# Side chains at a minibinder's interface with DndE

A glycine set within a helix, amid much bulkier leucines and valines, is the most distinctive residue of this site on the archaeal DNA sulfur modification protein DndE. The binder is a helical miniprotein of 78 residues.

Target sequence: MKWTKLKTDISLIQVKWMLTKLKISEEMSEYLDYLSNKLGLRRNIICRLAVGRSLAEVKSVKDFKPKNSSGFEFNRYTLTGESDSIFKALINQHEGRKLTDDQYFPKFLRNHIERGVVLLYEEYEKINSPVDFLVGLVDFNKY

Starting binder sequence: LKFSKGLTPEEKSAFNNVLAEQLLGMIFIPKIMTEEELKKEVRKKIEKKLKGYSPSFIKKVEKEFDKIIEKVYKRRRQ

Modelled complex:
Amino acid sequence: MKWTKLKTDISLIQVKWMLTKLKISEEMSEYLDYLSNKLGLRRNIICRLAVGRSLAEVKSVKDFKPKNSSGFEFNRYTLTGESDSIFKALINQHEGRKLTDDQYFPKFLRNHIERGVVLLYEEYEKINSPVDFLVGLVDFNKY
Amino acid sequence: LKFSKGLTPEEKSAFNNVLAEQLLGMIFIPKIMTEEELKKEVRKKIEKKLKGYSPSFIKKVEKEFDKIIEKVYKRRRQ
């Protein structure tokens, strides 16, 4: 009983720590590094832009299927910074419902990053100028 | 946009970081501000963020953001 209870408590702690981690695919990690080098921005900043870019797409990411989880790993609050509650609220609004925290992170946040990184990569390749690319992102403003 | 011509590598990096931060605000969080109110708020953030850079560089950044904001508001009217 005591040993089993301690083992269960350790497992719950491990599950909680795993729930603060988000891994993206190997391919998206390569695109992310490419963009980071071209734009002079850290990976977590590019991921935040990717979420914003993905939210401009009407289609839900609920059925998005990442190819693998073999790429970069991010801590949730390093990734979202001071804006985690805002990202959650925007993703809820995009879905038209209130997601549970377990649905929001890592699945929906990861899926928006994955879709957004592809869009940013494709758009950068057409422009091939860091400043012009970043300024052009305002064209996806829905207001 | 030929804004970055003649900027030092440090100035280009500083501009890119300010731009990414302001884009997050413009893209993610709806603003019920007028065009002039947004320009004023963005100028305040630019001056705070670029504290220590030359006044001429700061002014060039502010003018470029005025153009970006004008573009955003023009699109909203269409």
């Amino acid at each position: 009983m005591k040993w089993t209870k301690l083992k269960t408590d350790i497992s719950l702690i491990q599950v909680k720590w795993m729930l603060t981690k988000l891994k993206i695919s190997e391919e998206m990690s390569e695109y992310l590094d490419y963009l980071s080098n071209k734009l002079g921005l850290r990976r977590n900043i590019i991921c935040r832009l990717a979420v914003g870019r993905s939210l401009a797409e009407v289609k839900s990411v609920k059925d998005f299927k990442p190819k693998n989880s073999s790429g970069f790993e991010f801590n949730r609050y390093t990734l979202t910074g001071e804006s985690d509650s805002i990202f959650k609220a925007l993703i809820n609004q995009h879905e038209g419902r209130k997601l549970t925290d377990d649905q929001y992170f890592p699945k929906f946040l990861r899926n928006h990053i994955e879709r957004g990184v592809v869009l940013l990569y494709e758009e950068y390749e057409k422009i091939n100028s860091p400043v012009d690319f970043l300024v052009g992102l305002v064209d996806f403003n829905k207001y | 946009l030929k804004f970055s011509k003649g900027l030092t590598p440090e100035e280009k990096s500083a501009f890119n970081n300010v731009l990414a931060e302001q884009l997050l605000g413009m893209i993610f969080i709806p603003k019920i501000m007028t065009e002039e109110e947004l320009k004023k708020e963005v100028r305040k953030k630019i001056e705070k963020k670029l504290k220590g850079y030359s006044p001429s560089f700061i002014k060039k950044v502010e003018k470029e953001f005025d153009k970006i904001i004008e573009k955003v508001y023009k699109r909203r009217r269409q």

Every structure and binding effect described here is computed, not measured. Each design adds mutations to the template, meaning the best binder so far, and is compared with it.

## Helix 2 and the end of helix 4

What does p.Asn16Arg + p.Leu19Lys do to the starting binder?

Prediction: The pair is predicted to weaken binding. In the template's helix 2, Asn16 hydrogen-bonds to the backbone of target Leu39, and both mutated residues lie against target Leu134. The variant has no reliable pose, but two positive charges plausibly suit this nonpolar surface poorly.

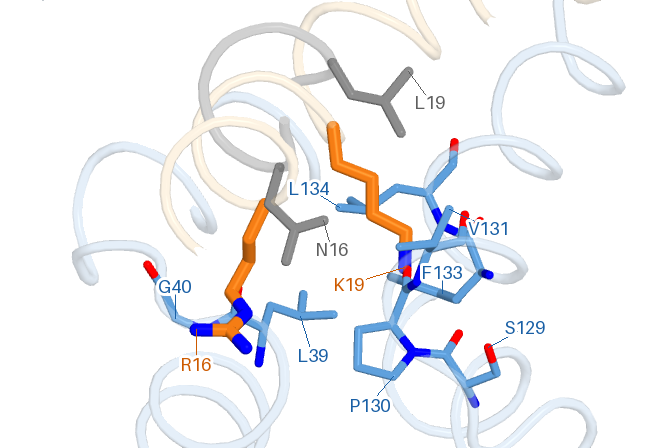
Mutations p.Asn16Arg + p.Leu19Lys are laid onto the template's pose near target Leu39 and Leu134, with old side chains gray, new ones orange and target residues blue. Here and below, any dashes link polar atoms that lie close in one sampled model; the text counts only contacts that most of the models share.

How does p.Leu23Phe + p.Phe28Asn compare?

Prediction: This design is inferior by the score. Binder Leu23 touches target Leu134 and Val138, while binder Phe28 covers a patch that includes target Gly52, Leu55, Phe87 and Leu90. Losing that ring or crowding position 23 could be responsible, though the new pose is uncertain.

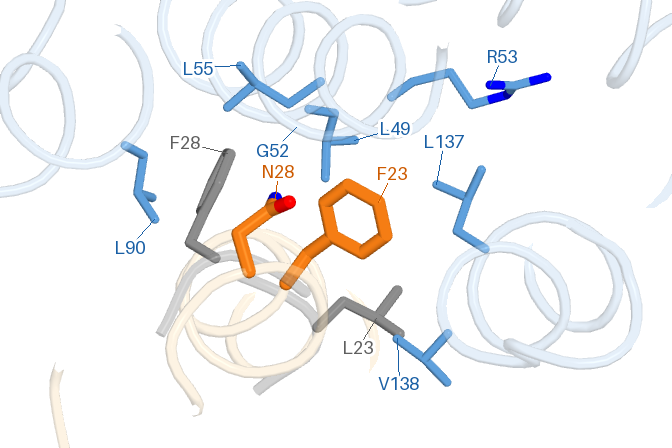
Mutations p.Leu23Phe + p.Phe28Asn are shown with target Gly52, Leu55, Leu90 and Val138.

What follows from p.Ile29Val + p.Arg75His?

Prediction: The mutations are predicted to destabilize the complex. Binder Ile29 rests on target Ile86, and Arg75, in binder helix 4, forms a salt bridge with target Asp139. No dependable pose emerges, but both replacements are shorter, and histidine is mostly uncharged.

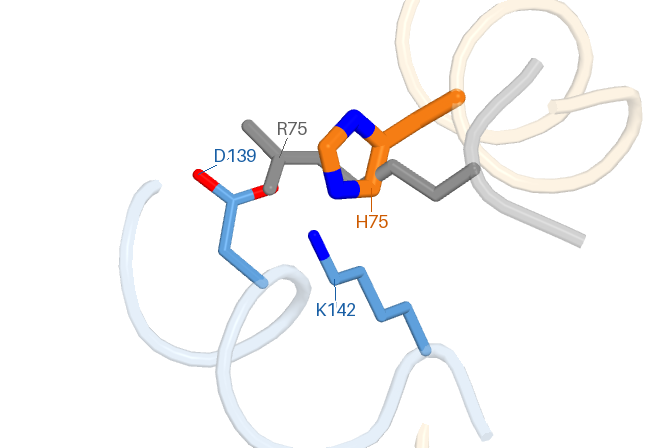
Mutation p.Arg75His is shown with target Asp139 and Lys142.

How does p.Pro30Trp fare?

Prediction: The design is less likely to bind, by the model. Binder Pro30 sits against target Tyr143. Tryptophan may be too large here, although the variant cannot be placed well enough to tell.

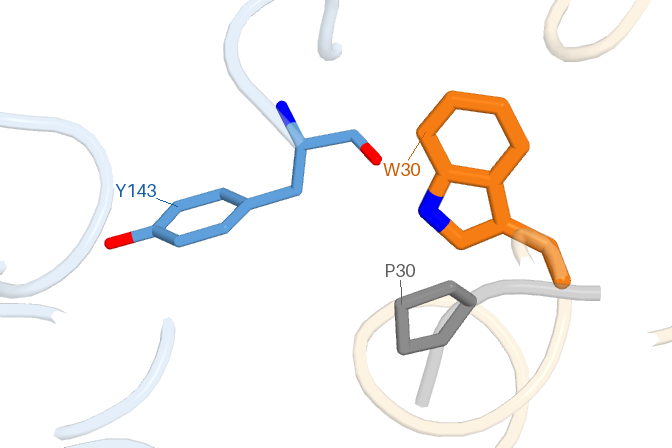
Mutation p.Pro30Trp appears beside target Tyr143.

What is the effect of p.Leu19Met + p.Ala20Met?

Prediction: The pair is predicted to be damaging. Binder Leu19 and Ala20 meet target Leu134 and Leu41, respectively. Methionine keeps both positions nonpolar, so shape may be the difficulty, but there is no trustworthy pose to confirm it.

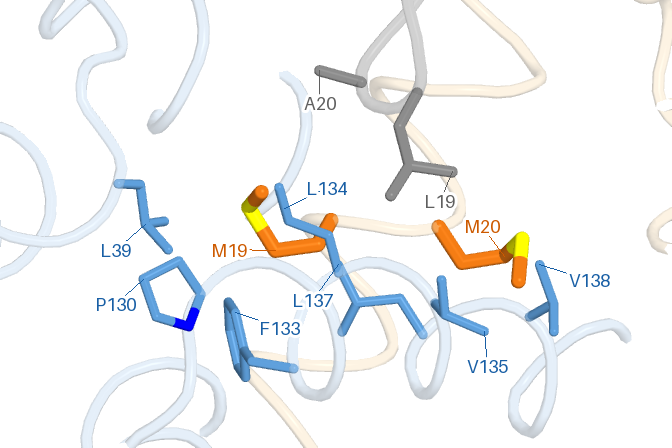
Mutations p.Leu19Met + p.Ala20Met are laid onto the template's pose near target Leu39, Leu134 and Val135.

Where does p.Leu19Gln + p.Arg76His rank?

Prediction: It is inferior to the template by the score. Glutamine puts a polar group where binder Leu19 meets target Leu134. Histidine replaces an arginine that touches target Tyr143 and hydrogen-bonds to its backbone. With the new geometry unresolved, either could be costly.

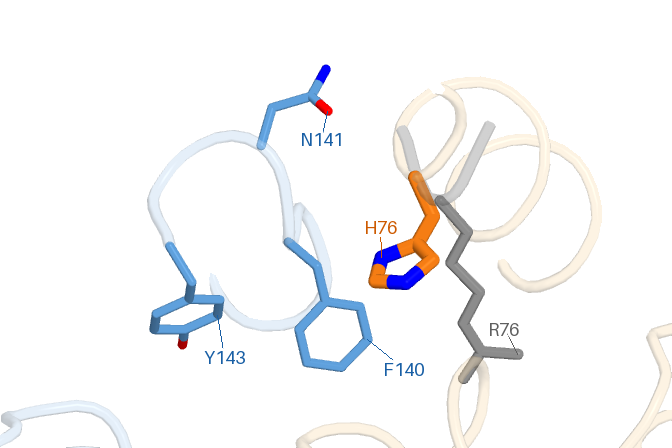
Mutation p.Arg76His is shown with target Phe140, Asn141 and Tyr143.

## Around target Leu41, Val131 and Ile86

What happens with p.Asn16Ile?

Prediction: It is predicted to strengthen binding greatly. Binder position 16 gives up its hydrogen bond to target Leu39 and its contact with target Leu134, and settles against target Leu41. Elsewhere, binder Ile27 gains a hydrogen bond from its backbone to target Asn141, and binder Arg75 bonds to the backbone of target Val138 and Asp139, while binder Phe28 loses target Val51 and Leu55. A branched hydrocarbon seems to suit this leucine-rich patch better than an amide. This design becomes the template.

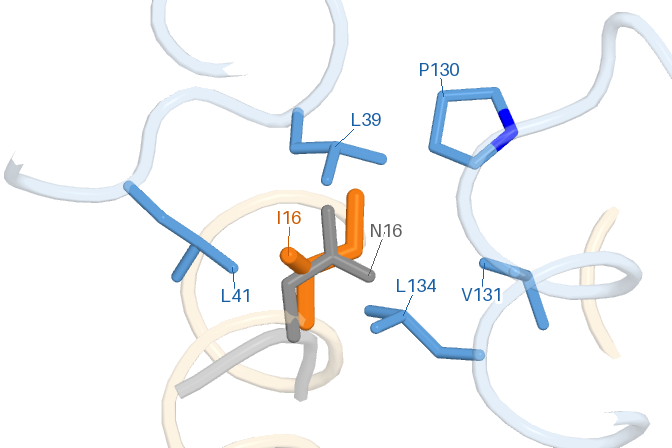
Mutation p.Asn16Ile is shown among target Leu39, Leu41, Val131 and Leu134.

How does p.Ser4Val + p.Ile29Phe compare with that template?

Prediction: The design is superior by the score. Neither Ser4, in binder helix 1, nor binder Ile29 holds a steady contact in the current template. Val4 now reaches target Val131 and Phe29 reaches target Ile86, although binder Ile68 loses target Val135. Added nonpolar contact probably helps, but the credit cannot be divided. Both mutations are carried forward.

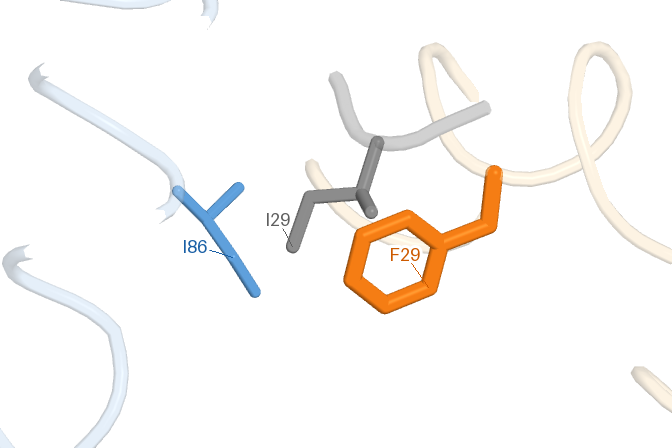
Mutation p.Ile29Phe appears beside target Ile86.

## Helix 2, from target Gly52 to Val131

What does p.Leu23Ile + p.Ile27Gln do?

Prediction: The pair is predicted to stabilize the complex substantially. Binder Ile23 keeps leucine's contacts with target Leu49, Leu134 and Leu137 and adds target Val138, which binder Ile27 touches in the template. Gln27 lies against target Gly52, Phe140 and Asn141 and hydrogen-bonds to the backbones of the first two. Glycine has no side chain to shield its backbone, which may explain why an amide fits here. Both mutations enter the template.

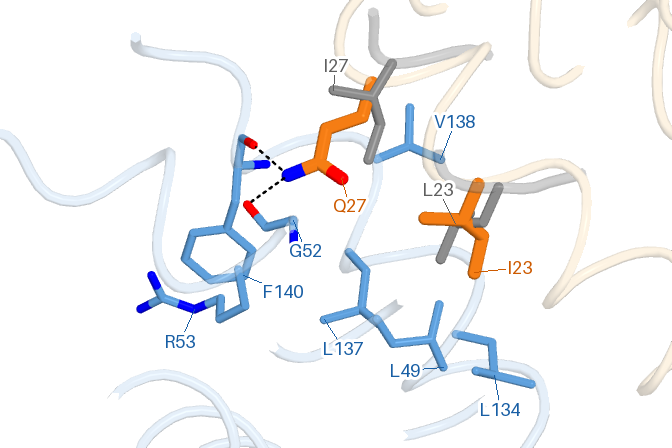
Mutations p.Leu23Ile + p.Ile27Gln are shown with target Leu49, Gly52, Val138 and Phe140.

What comes of p.Ile23Trp + p.Ile68Leu?

Prediction: This design is far less likely to bind, by the model. Binder Trp23 loses target Leu134, reaches target Gly52 and bonds to the backbone of target Leu137. Meanwhile binder Gln27 loses its hydrogen bond to that glycine, suggesting that the large ring intrudes. In helix 4, Leu68 only grazes target Val135, against which Ile68 rests in this template, so either mutation may contribute.

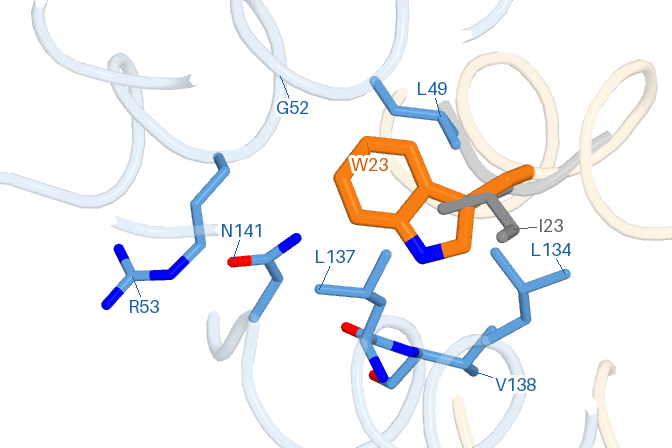
Mutation p.Ile23Trp is shown among target Leu49, Gly52, Leu134 and Leu137.

How does p.Leu19Val + p.Lys31Ala fare?

Prediction: The pair is predicted to be severely damaging. Binder Val19 still touches target Leu134 and Val135, but Ala31 lacks lysine's contact with target Tyr143. Binder Gln27 also stops packing against target Gly52 and Phe140. The shorter side chains may loosen the fit of helix 2.

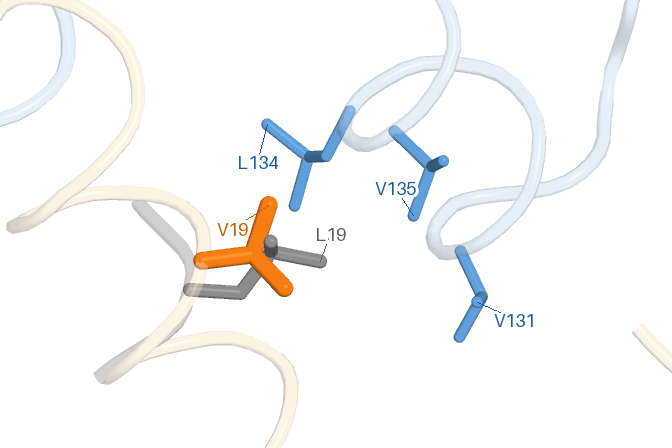
Mutation p.Leu19Val is shown with target Val131, Leu134 and Val135.

What is the effect of p.Phe15Asp + p.Ile16Met?

Prediction: These mutations are predicted to weaken binding sharply. Binder Phe15 and Ile16 both cover target Val131, and Ile16 also meets target Leu41. The variant cannot be placed reliably, but a carboxylate against this nonpolar patch is a likely liability.

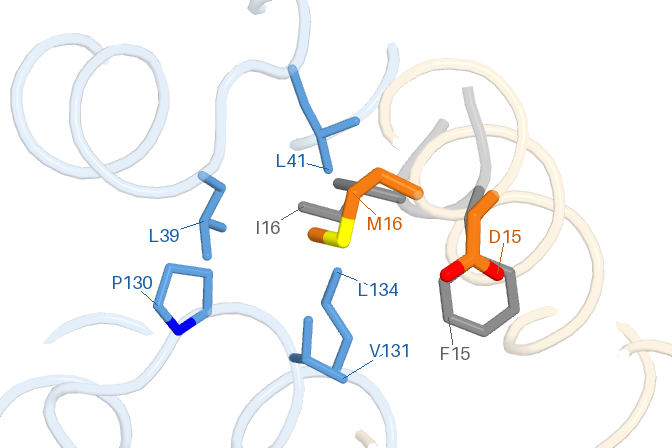
Mutations p.Phe15Asp + p.Ile16Met appear near target Leu41 and Val131.

Where does p.Gln27Leu + p.Glu62Leu rank?

Prediction: It is far inferior by the score. Binder Leu27 touches target Gly52, Leu137 and Phe140, but its side chain cannot make glutamine's hydrogen bonds, a probable cost. Binder position 62 has no steady target contact before or after, so contacts cannot reveal its share.

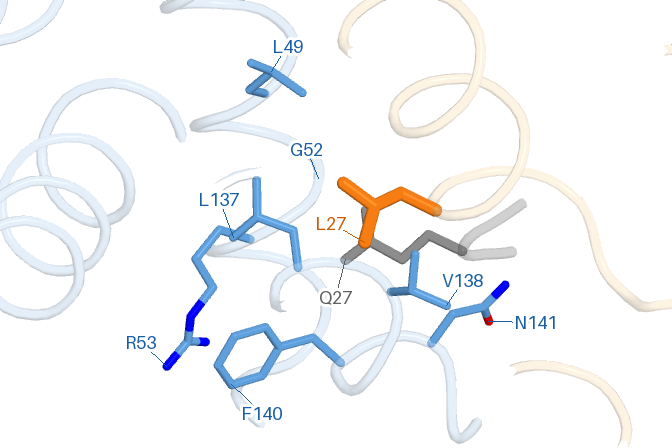
Mutation p.Gln27Leu is shown with target Gly52, Leu137 and Phe140.

What happens with p.Gln27Trp?

Prediction: The mutation is predicted to destabilize the complex. Binder Trp27 lies against target Gly52, Leu137, Val138 and Asn141 and hydrogen-bonds to that leucine's backbone. This apparently does not make up for glutamine's bonds to target Gly52 and Phe140.

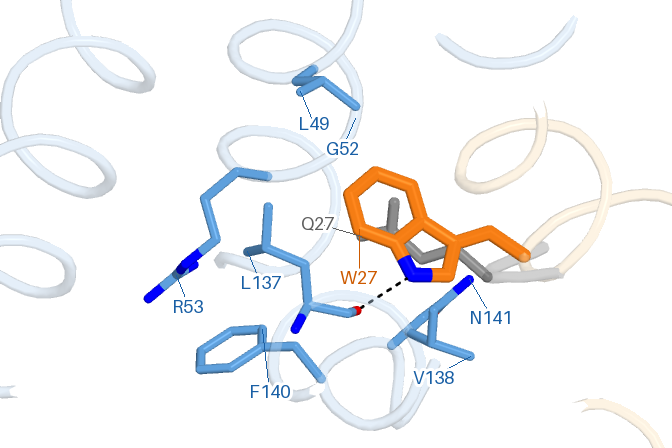
Mutation p.Gln27Trp is shown among target Gly52, Leu137, Val138 and Asn141.

## Around target Asp139 and Leu41

What does p.Arg75Tyr do?

Prediction: It is predicted to weaken binding greatly. Binder Tyr75 touches target Asn141, but the salt bridge to target Asp139 is gone, and several helix 2 contacts rearrange. As this is the only mutation, it suggests that the charge pair matters.

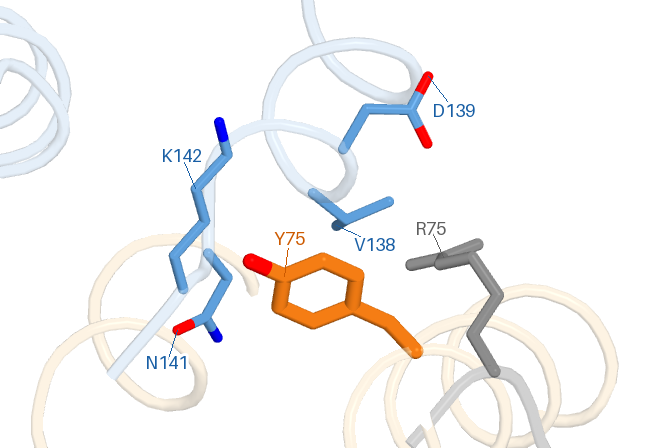
Mutation p.Arg75Tyr appears beside target Asp139 and Asn141.

How does p.Ile16Tyr + p.Arg75Asn compare?

Prediction: The design is much less likely to bind, by the model. Binder position 16 trades target Leu41 and Val131 for target Leu39 and Pro130, while the neutral Asn75 scarcely reaches target Asp139. The binder shifts, and its Leu1, Val4 and Leu19 lose contacts. Both the bulky ring and the missing salt bridge could contribute.

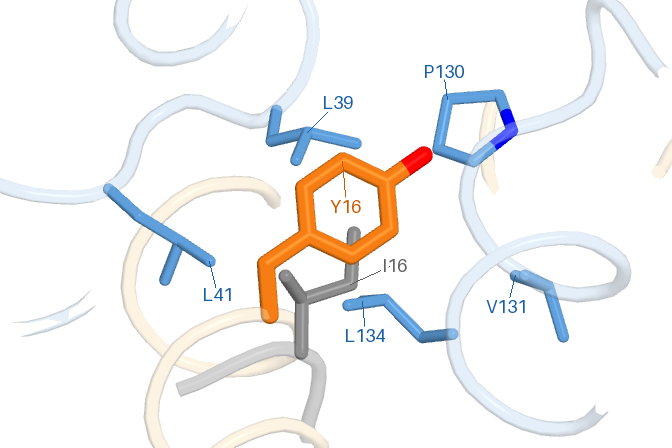
Mutation p.Ile16Tyr is shown with target Leu39, Leu41, Pro130 and Val131.

## The whole interface

The best design carries p.Ser4Val + p.Asn16Ile + p.Leu23Ile + p.Ile27Gln + p.Ile29Phe. It is far superior to the start by the score, and its interface is predicted with confidence.

Final binder sequence: LKFVKGLTPEEKSAFINVLAEQILGMQFFPKIMTEEELKKEVRKKIEKKLKGYSPSFIKKVEKEFDKIIEKVYKRRRQ

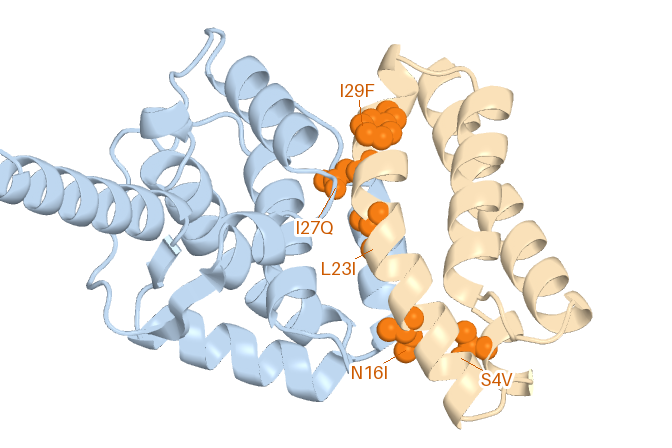
The final complex is shown with the target pale blue, the binder pale orange and side chains that differ from the start as orange spheres.

The predictions favor a largely nonpolar binder face. Val4, Phe15 and Ile16 gather around target Val131, and Ile16 and Ala20 meet target Leu41. Leu19 and Ile23 cover target Leu134, while Phe28 rests on target Leu55 and Leu90, and Phe29 on target Ile86. Of the retained mutations, only isoleucine at position 16 shows its predicted benefit when introduced alone.

They also favor two polar anchors on the binder: Gln27, bonding to the backbone of target Gly52 and Phe140, and Arg75, pairing with target Asp139. Single mutations argue against tryptophan at binder position 27 or 30 and tyrosine at 75. Paired mutations argue, less conclusively, against charged or polar groups at binder positions 15, 16, 19 and 28, large rings at 16 and 23, and shorter side chains at 19 and 31.